Designing a minibinder against CheD

A phenylalanine on a target loop, surrounded by several binder side chains, is the most distinctive residue of this site. The target is the bacterial protein CheD, a probable chemoreceptor glutamine deamidase, and the binder is a 94-residue miniprotein. All structures and outcomes here are computed predictions, not measurements.

Target sequence: MGATRTQGQELRTLALGSCVALIMMDPKARCIAMVHVVLPESSIDPARSQKKPGHFADTAVPALLGEMKKLGSDNVGKGMIIKLVGGANVMDPNNTFNIGKRNALAIKKALWKFGMGPRAEDIGGRISRSVSVDVDTGKVKITSPGRDGWEL

Starting binder sequence: QKRYRITVIPGPGEREHLFSEEDAEEIEEHVFLILVYFLKKLGLSSSQVRRIVSFARRVARRNRAYANEILLLKGGRIRVRLNDGTIIIVTVLN

In silico complex, binder last:
């Protein structure tokens, strides 16, 4: 889980198979945050959710909002931009548990509790994604093995 | 209580360095967290899950390698691969 308002910095995460990158951007406060959500519900490992709240969709949303607030973001009706990337099915080829879809839905449910939702998303499929977010431009760049990069 | 079996298939020993050390450690943490999820969803107890994850960590440490892939296979099998080619298969039994 990372957050910055420092010019010239970017946030990145790699290998987003079934995991979902939750990205928050406040263009007014000029800060960004990103967290790599691994599992949909903290109940699977409560002890880890206390140490690493960003790893679970239900605890990641309030934790990331807290990081934005530390950087001076006011999230009450102030145009927080939210984007989701990942949620593919590369680790569960028989789709037994559908972690990717469950992660994406759990994040949206947690955002809804705060009156928020994603402006854009690049979710699903059977590809591995890596993502970077530029603090200066707010550009979200996505790469995947064997493909040209693209923007969200 | 369900039973389980662990099978370790040694790799050729040469490590692939696809990521920086910091990124490799983060990816491994995610792999082990997903392993916890799969094992619990397949019905293993918390103590069994801790023993399995601890064993897998010891294999990776002993080999000076990182887990970087996990697959859920048919028949209650989970395959974890290390960057030295070593494969750890956990089979959950009835």
């Amino acid at each position: 889980m990372g957050a910055t308002r420092t010019q010239g910095q970017e946030l990145r995460t790699l290998a987003l198979g079934s995991c979902v990158a939750l990205i928050m951007m406040d263009p007014k406060a000029r800060c960004i945050a990103m967290v790599h959500v691994v599992l949909p519900e903290s109940s699977i490992d409560p002890a880890r959710s206390q140490k690493k709240p960003g790893h679970f969709a239900d605890t990641a949303v309030p934790a990331l909002l807290g990081e934005m607030k530390k950087l001076g973001s006011d999230n009450v009706g102030k145009g927080m931009i939210i984007k989701l990337v990942g949620g593919a099915n590369v680790m569960d080829p028989n789709n037994t548990f559908n972690i990717g879809k469950r992660n994406a839905l759990a994040i949206k449910k947690a955002l809804w509790k705060f009156g928020m939702g994603p402006r854009a998303e690049d979710i699903g499929g059977r590809i591995s994604r890596s993502v970077s977010v530029d603090v200066d431009t707010g550009k979200v760049k996505i790469t995947s093995p064997g493909r040209d990069g693209w923007e969200l | 209580q369900k039973r389980y079996r662990i099978t370790v298939i040694p790799g050729p020993g040469e490590r692939e360095h696809l990521f920086s050390e910091e990124d490799a450690e983060e990816i491994e943490e995610h792999v082990f967290l997903i392993l916890v999820y799969f094992l619990k969803k397949l019905g293993l107890s918390s103590s069994q899950v801790r023993r399995i994850v601890s064993f897998a960590r010891r294999v990776a440490r002993r080999n000076r390698a990182y887990a970087n892939e996990i697959l859920l296979l048919k028949g209650g099998r989970i395959r974890v691969r290390l960057n030295d080619g070593t494969i750890i298969i956990v089979t959950v039994l009835n």

The binder meets CheD mainly through its first helix and second strand. Each trial edits the parent sequence, meaning the best design so far, and is compared with it.

Problem 1. Is the Glu29His, Tyr37Phe variant likely to gain or lose affinity?

Solution. It is likely to lose a great deal. In the parent's first helix, Glu29 forms a salt bridge with target Arg48, and Tyr37 lies against target Leu39, Ile44, Phe97 and Ile99. The edits remove a negative charge and a hydroxyl group, but the variant cannot be placed reliably on CheD, and neither edit can be blamed alone.

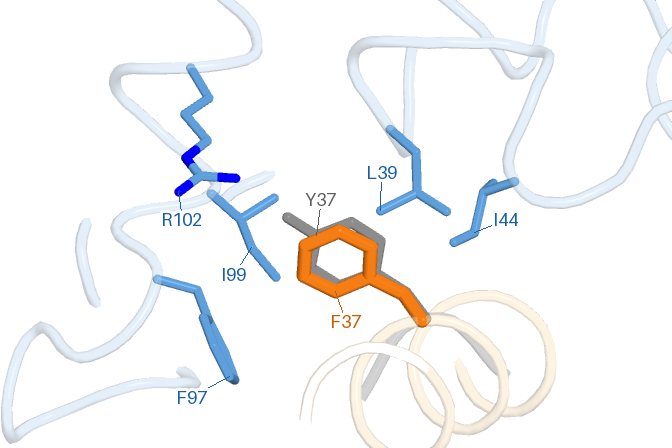
Tyr37Phe, with the old side chain gray, the new one orange, and target Leu39, Ile44, Phe97, Ile99 and Arg102 blue. Dashes in these pictures mark polar contacts in a single prediction; a bond that most other predictions lack is treated as absent in the text.

Problem 2. Do Glu29Ser, Ile34Val and Tyr37Phe together help, hurt or make no difference?

Solution. They hurt predicted binding. Binder Ser29 loses the salt bridge and only grazes target Arg48 and His55. The shorter Val34 still reaches target Met91 but no longer Val38, while Phe37 keeps the tyrosine's packing partners. Lost charge pairing and looser packing are both plausible causes.

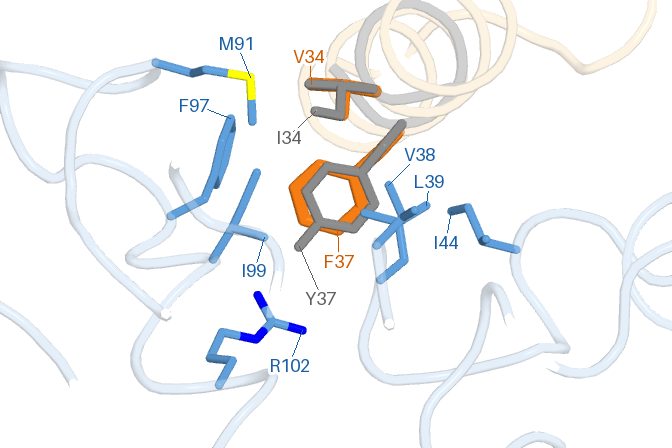
Tyr37Phe and Ile34Val near target Val38, Leu39, Ile44, Met91 and Phe97.

Problem 3. Does Ile34Lys improve complementarity at the interface?

Solution. No, predicted binding worsens. The lysine lies against target Val38 and Met91, as the isoleucine does, but probably pays a price for bringing a charge among nonpolar groups. Farther along the helix, binder Leu42 also loses contact with target Phe97.

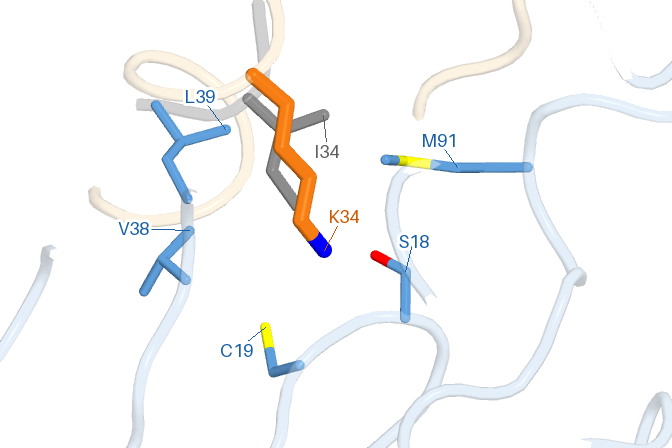
Ile34Lys beside target Ser18, Cys19, Val38, Leu39 and Met91.

Problem 4. What is the binding consequence of His30Trp, Ile34Glu and Phe38Trp?

Solution. Predicted binding is sharply reduced, and no dependable bound arrangement emerges. In the parent, this helix face puts His30 against target His36 and Val38, Ile34 against target Val38 and Met91, and Phe38 against target Phe97 and Ile99. The larger rings may crowd the interface, and glutamate may suit the nonpolar patch poorly, but their effects cannot be separated.

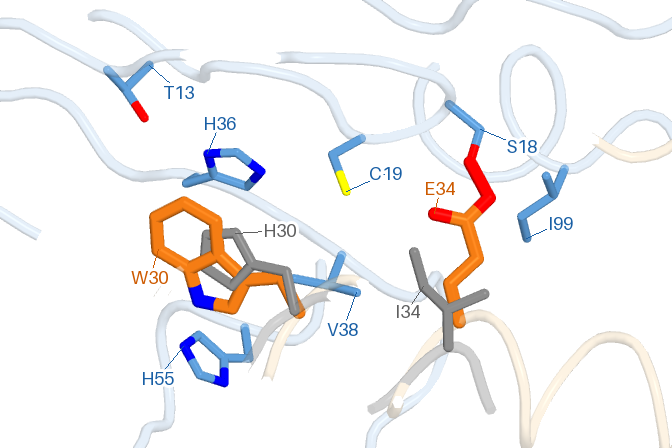
His30Trp and Ile34Glu with target residues including His36, Val38, His55 and Ile99.

Problem 5. What is the expected affinity change for Glu29His with Leu72Asn?

Solution. A large decrease is expected. The parent's Leu72, on the second strand, makes a backbone-to-backbone hydrogen bond with target Met91 and rests against target Thr96 and Phe97. Polar asparagine may cover that surface poorly, while Glu29His again removes the charge paired with target Arg48. The variant's placement is too uncertain to check either idea.

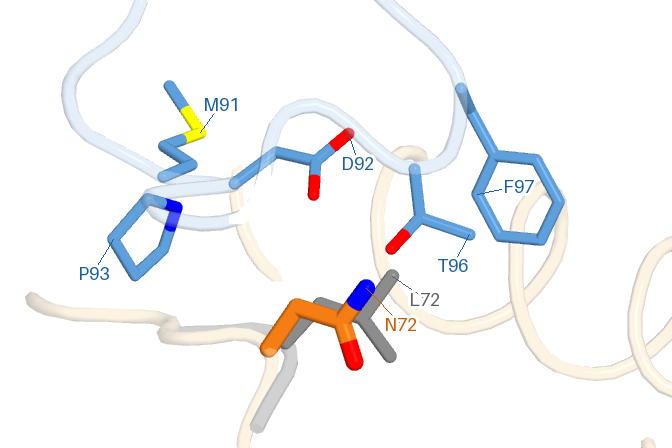
Leu72Asn, overlaid on the parent's pose, near target Met91, Pro93, Thr96 and Phe97.

Problem 6. Is Leu72Tyr an upgrade over the parent sequence?

Solution. Yes, it is a predicted upgrade, and it is carried forward. Binder Tyr72 keeps the backbone hydrogen bond to target Met91 and the packing against target Thr96 and Phe97. Since the partners are unchanged, the gain may come from a broad aromatic ring covering this loop more fully than leucine does.

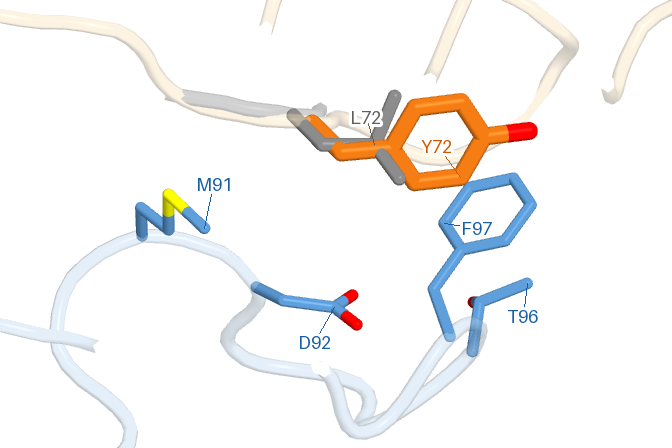
Leu72Tyr beside target Met91, Asp92, Thr96 and Phe97.

Problem 7. Is the Ile27His, Val36Phe variant likely to gain or lose affinity?

Solution. It is likely to gain, and both first-helix edits join the parent sequence. Binder Val36 hardly reaches target Asp45, whereas Phe36 lies against both Ile44 and Asp45. Binder His27 has less contact with target Ala15 than the isoleucine does. Binder Lys40 loses its hydrogen bond to the target's Ile44 backbone, and binder Arg57 is no longer near the like charge of target Arg48. The ring's added reach is a plausible cause, though neither edit is tested alone.

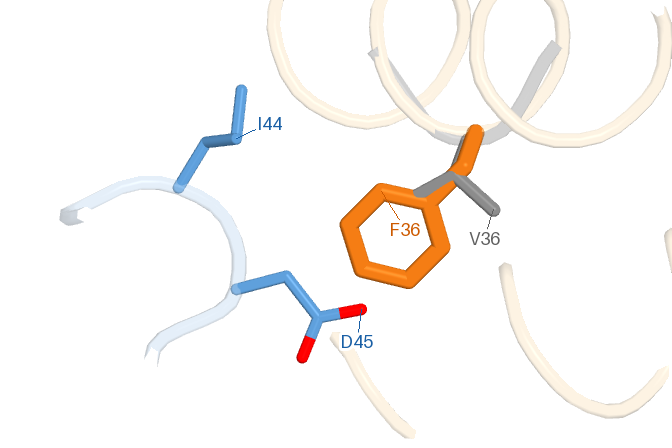
Val36Phe beside target Ile44 and Asp45.

Problem 8. How does Thr7Glu rate: helpful, harmful or neutral?

Solution. It is predicted to be neutral and is not kept. Neither threonine nor glutamate at this first-strand position makes lasting contact with CheD, so the added charge probably has nothing there to act on.

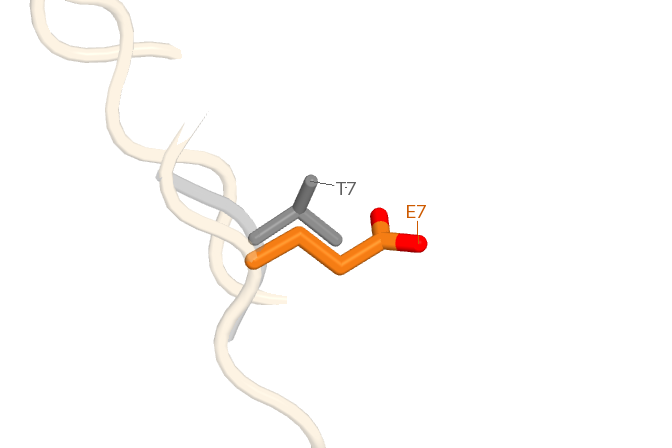
Thr7Glu, with no target residue close enough to draw.

Problem 9. Do Gln1His, Asn63Leu and Tyr66His improve the fit to the target?

Solution. No, modelled binding is about the same, and the parent sequence stands. These positions, at the chain's start, in the second helix and in a loop, stay off the interface before and after. Binder Arg57 again approaches target Arg48, with no evident penalty.

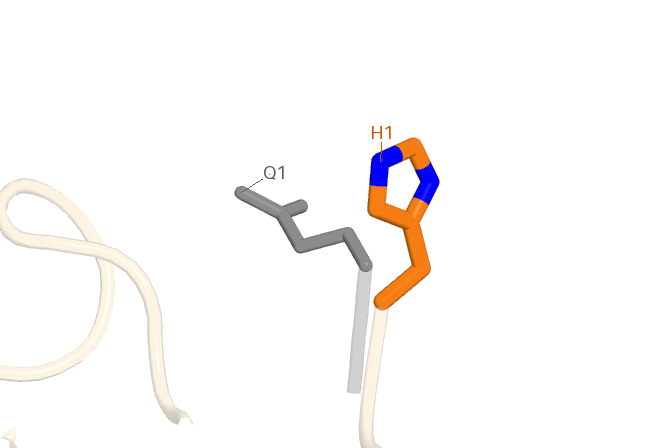
Gln1His, with no target residue within drawing range.

Problem 10. What do Phe19Met, Ser20Pro and Val49Ser mean for binding?

Solution. Predicted binding is enhanced, and all three edits are carried forward. The contacts do not explain why. In a binder loop, Phe19 rests on target Leu14 and Ala15, which Met19 only brushes, while neighbouring position 20 and second-helix position 49 make no steady contact in either form. Proline might stiffen the loop usefully, but that is conjecture.

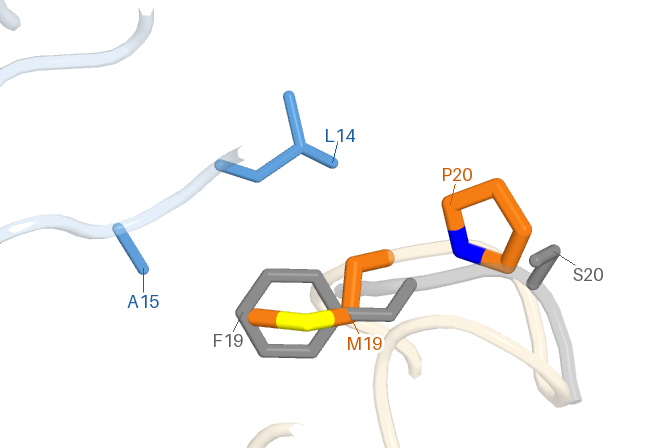
Phe19Met and Ser20Pro with target Leu14 and Ala15.

Problem 11. What affinity change is expected from Tyr4Phe?

Solution. None to speak of is expected, so the edit is dropped. It removes a hydroxyl from the first strand, at a position where neither ring engages CheD.

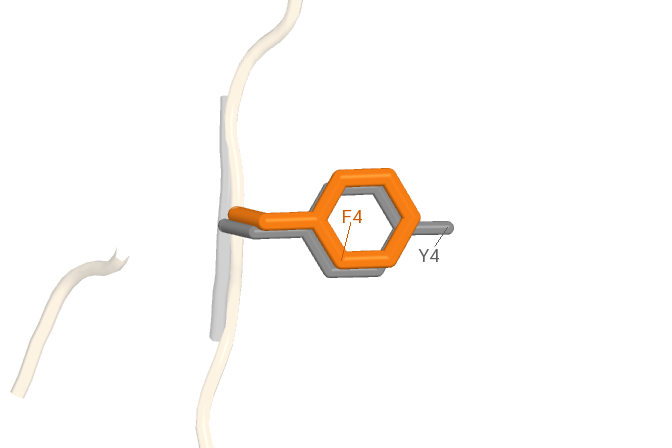
Tyr4Phe, with no target residue near enough to show.

Problem 12. Is His17Arg with Arg51Glu an upgrade over the parent sequence?

Solution. No, it is a sideways move in predicted binding, and neither edit is kept. The loop gains a positive charge and the second helix has one reversed, but neither position has a steady target partner before or after.

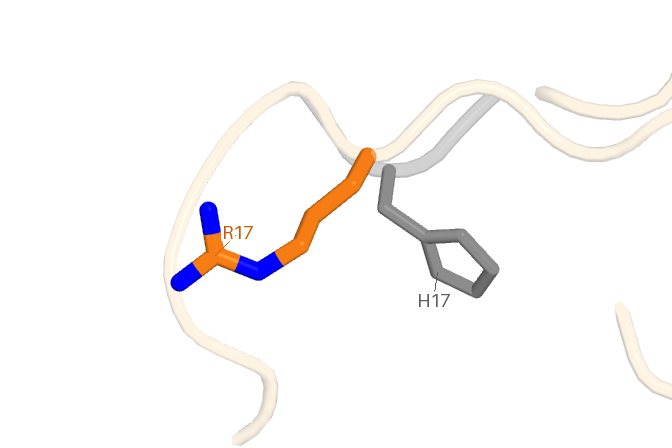
His17Arg, with no target residue close enough to appear.

Problem 13. Is the Met19Arg, Lys40Glu variant likely to gain or lose affinity?

Solution. It is likely to lose heavily. Binder Arg19 grazes target Ala15 but no longer Leu14, while Glu40 lies against target Ile44 as the lysine does. Elsewhere, the binder loses Asp23's salt bridge to target Arg12, His30's hydrogen bond to target His36, and Phe38's contact with target Met91. The altered charges may shift the whole helix, though either edit could be responsible.

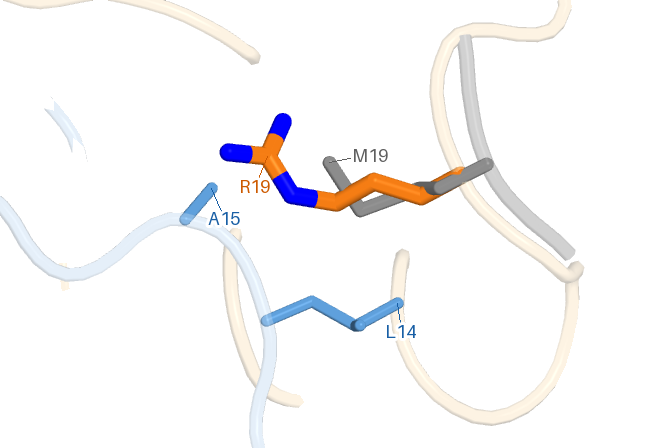
Met19Arg with target Leu14 and Ala15.

Problem 14. Does Ser54Ala help, hurt or make no difference?

Solution. It makes no real difference to computed binding, and the serine stays. Both small side chains sit on the second helix without engaging CheD, which probably explains the tolerance.

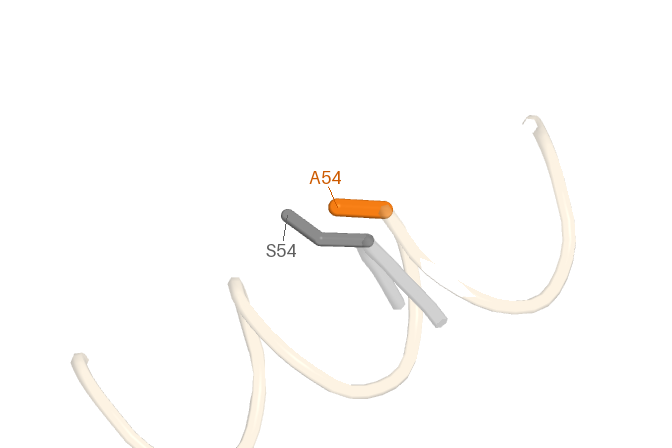
Ser54Ala, with no target residue near enough to draw.

Problem 15. Does His30Leu improve complementarity at the interface?

Solution. No, predicted binding becomes far worse. Leucine keeps the packing against target His36 and Val38 and even adds target His55, but it cannot make the histidine's hydrogen bond to target His36. Binder Asp23 also loses its hold on target Arg12 and Leu14. This suggests that the polar ring helps position the helix in a way that extra nonpolar contact cannot replace.

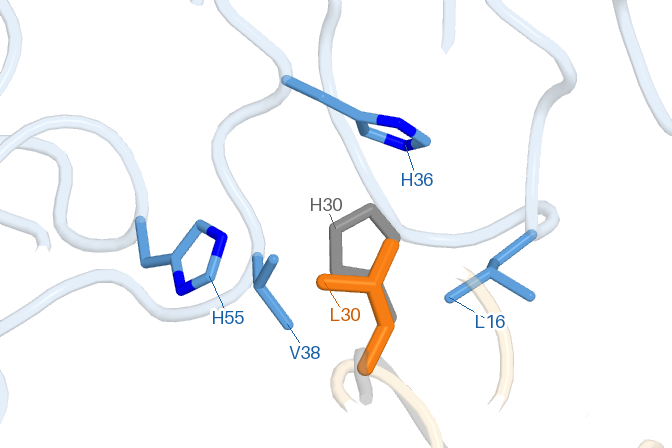
His30Leu among target Leu16, His36, Val38 and His55.

Problem 16. What is the binding consequence of His27Arg?

Solution. Predicted binding is reduced, so the histidine stays. Binder His27 only skims target Ala15, whereas Arg27 forms a hydrogen bond to its backbone, and binder Glu29 gains contact with target His55. These additions do not explain the loss, although confining a long, charged side chain may cost more than the bond returns.

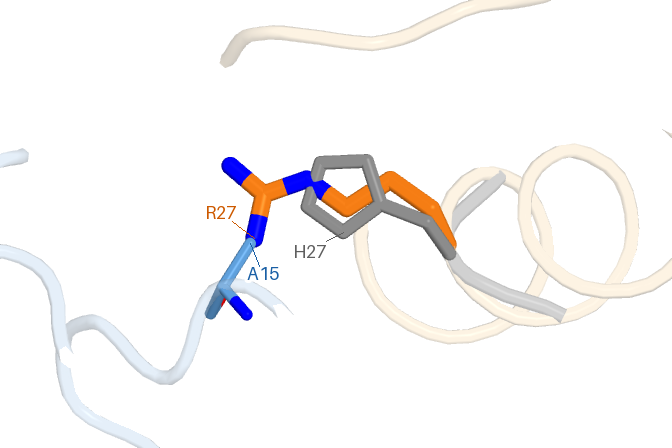
His27Arg beside target Ala15.

The best design overall comes from trial 10 and carries Phe19Met, Ser20Pro, Ile27His, Val36Phe, Val49Ser and Leu72Tyr. Its interface is modelled with confidence, and its predicted binding is far better than the starting design's.

Final binder sequence: QKRYRITVIPGPGEREHLMPEEDAEEHEEHVFLILFYFLKKLGLSSSQSRRIVSFARRVARRNRAYANEILYLKGGRIRVRLNDGTIIIVTVLN

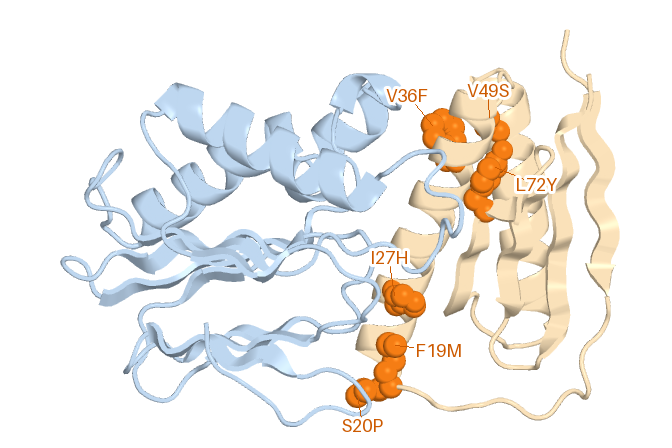
The final complex, with the target pale blue, the binder pale orange and the side chains that differ from the start as orange spheres.

The predictions favor a binder helix with a largely nonpolar face. Its Leu33, Ile34, Tyr37, Phe38 and Leu42 cover the target surface around Val38, Leu39, Met91, Phe97 and Ile99. On the second strand they favor tyrosine over leucine at position 72, beside target Thr96 and Phe97, with its backbone bonded to target Met91. Binder Phe36 extends the packing to target Ile44 and Asp45, although its benefit is seen only together with Ile27His.

The predictions also favor keeping the polar anchors, binder His30 with target His36 and binder Asp23 with target Arg12. In the binder, they disfavor a charge at position 34, leucine at 30 and arginine at 27. Replacements of Glu29, Tyr37, Phe38 or Lys40 fare poorly only in combined trials, so that warning is less certain, and the Glu29 salt bridge is absent from the final model. Edits confined to positions away from the interface change predicted binding little.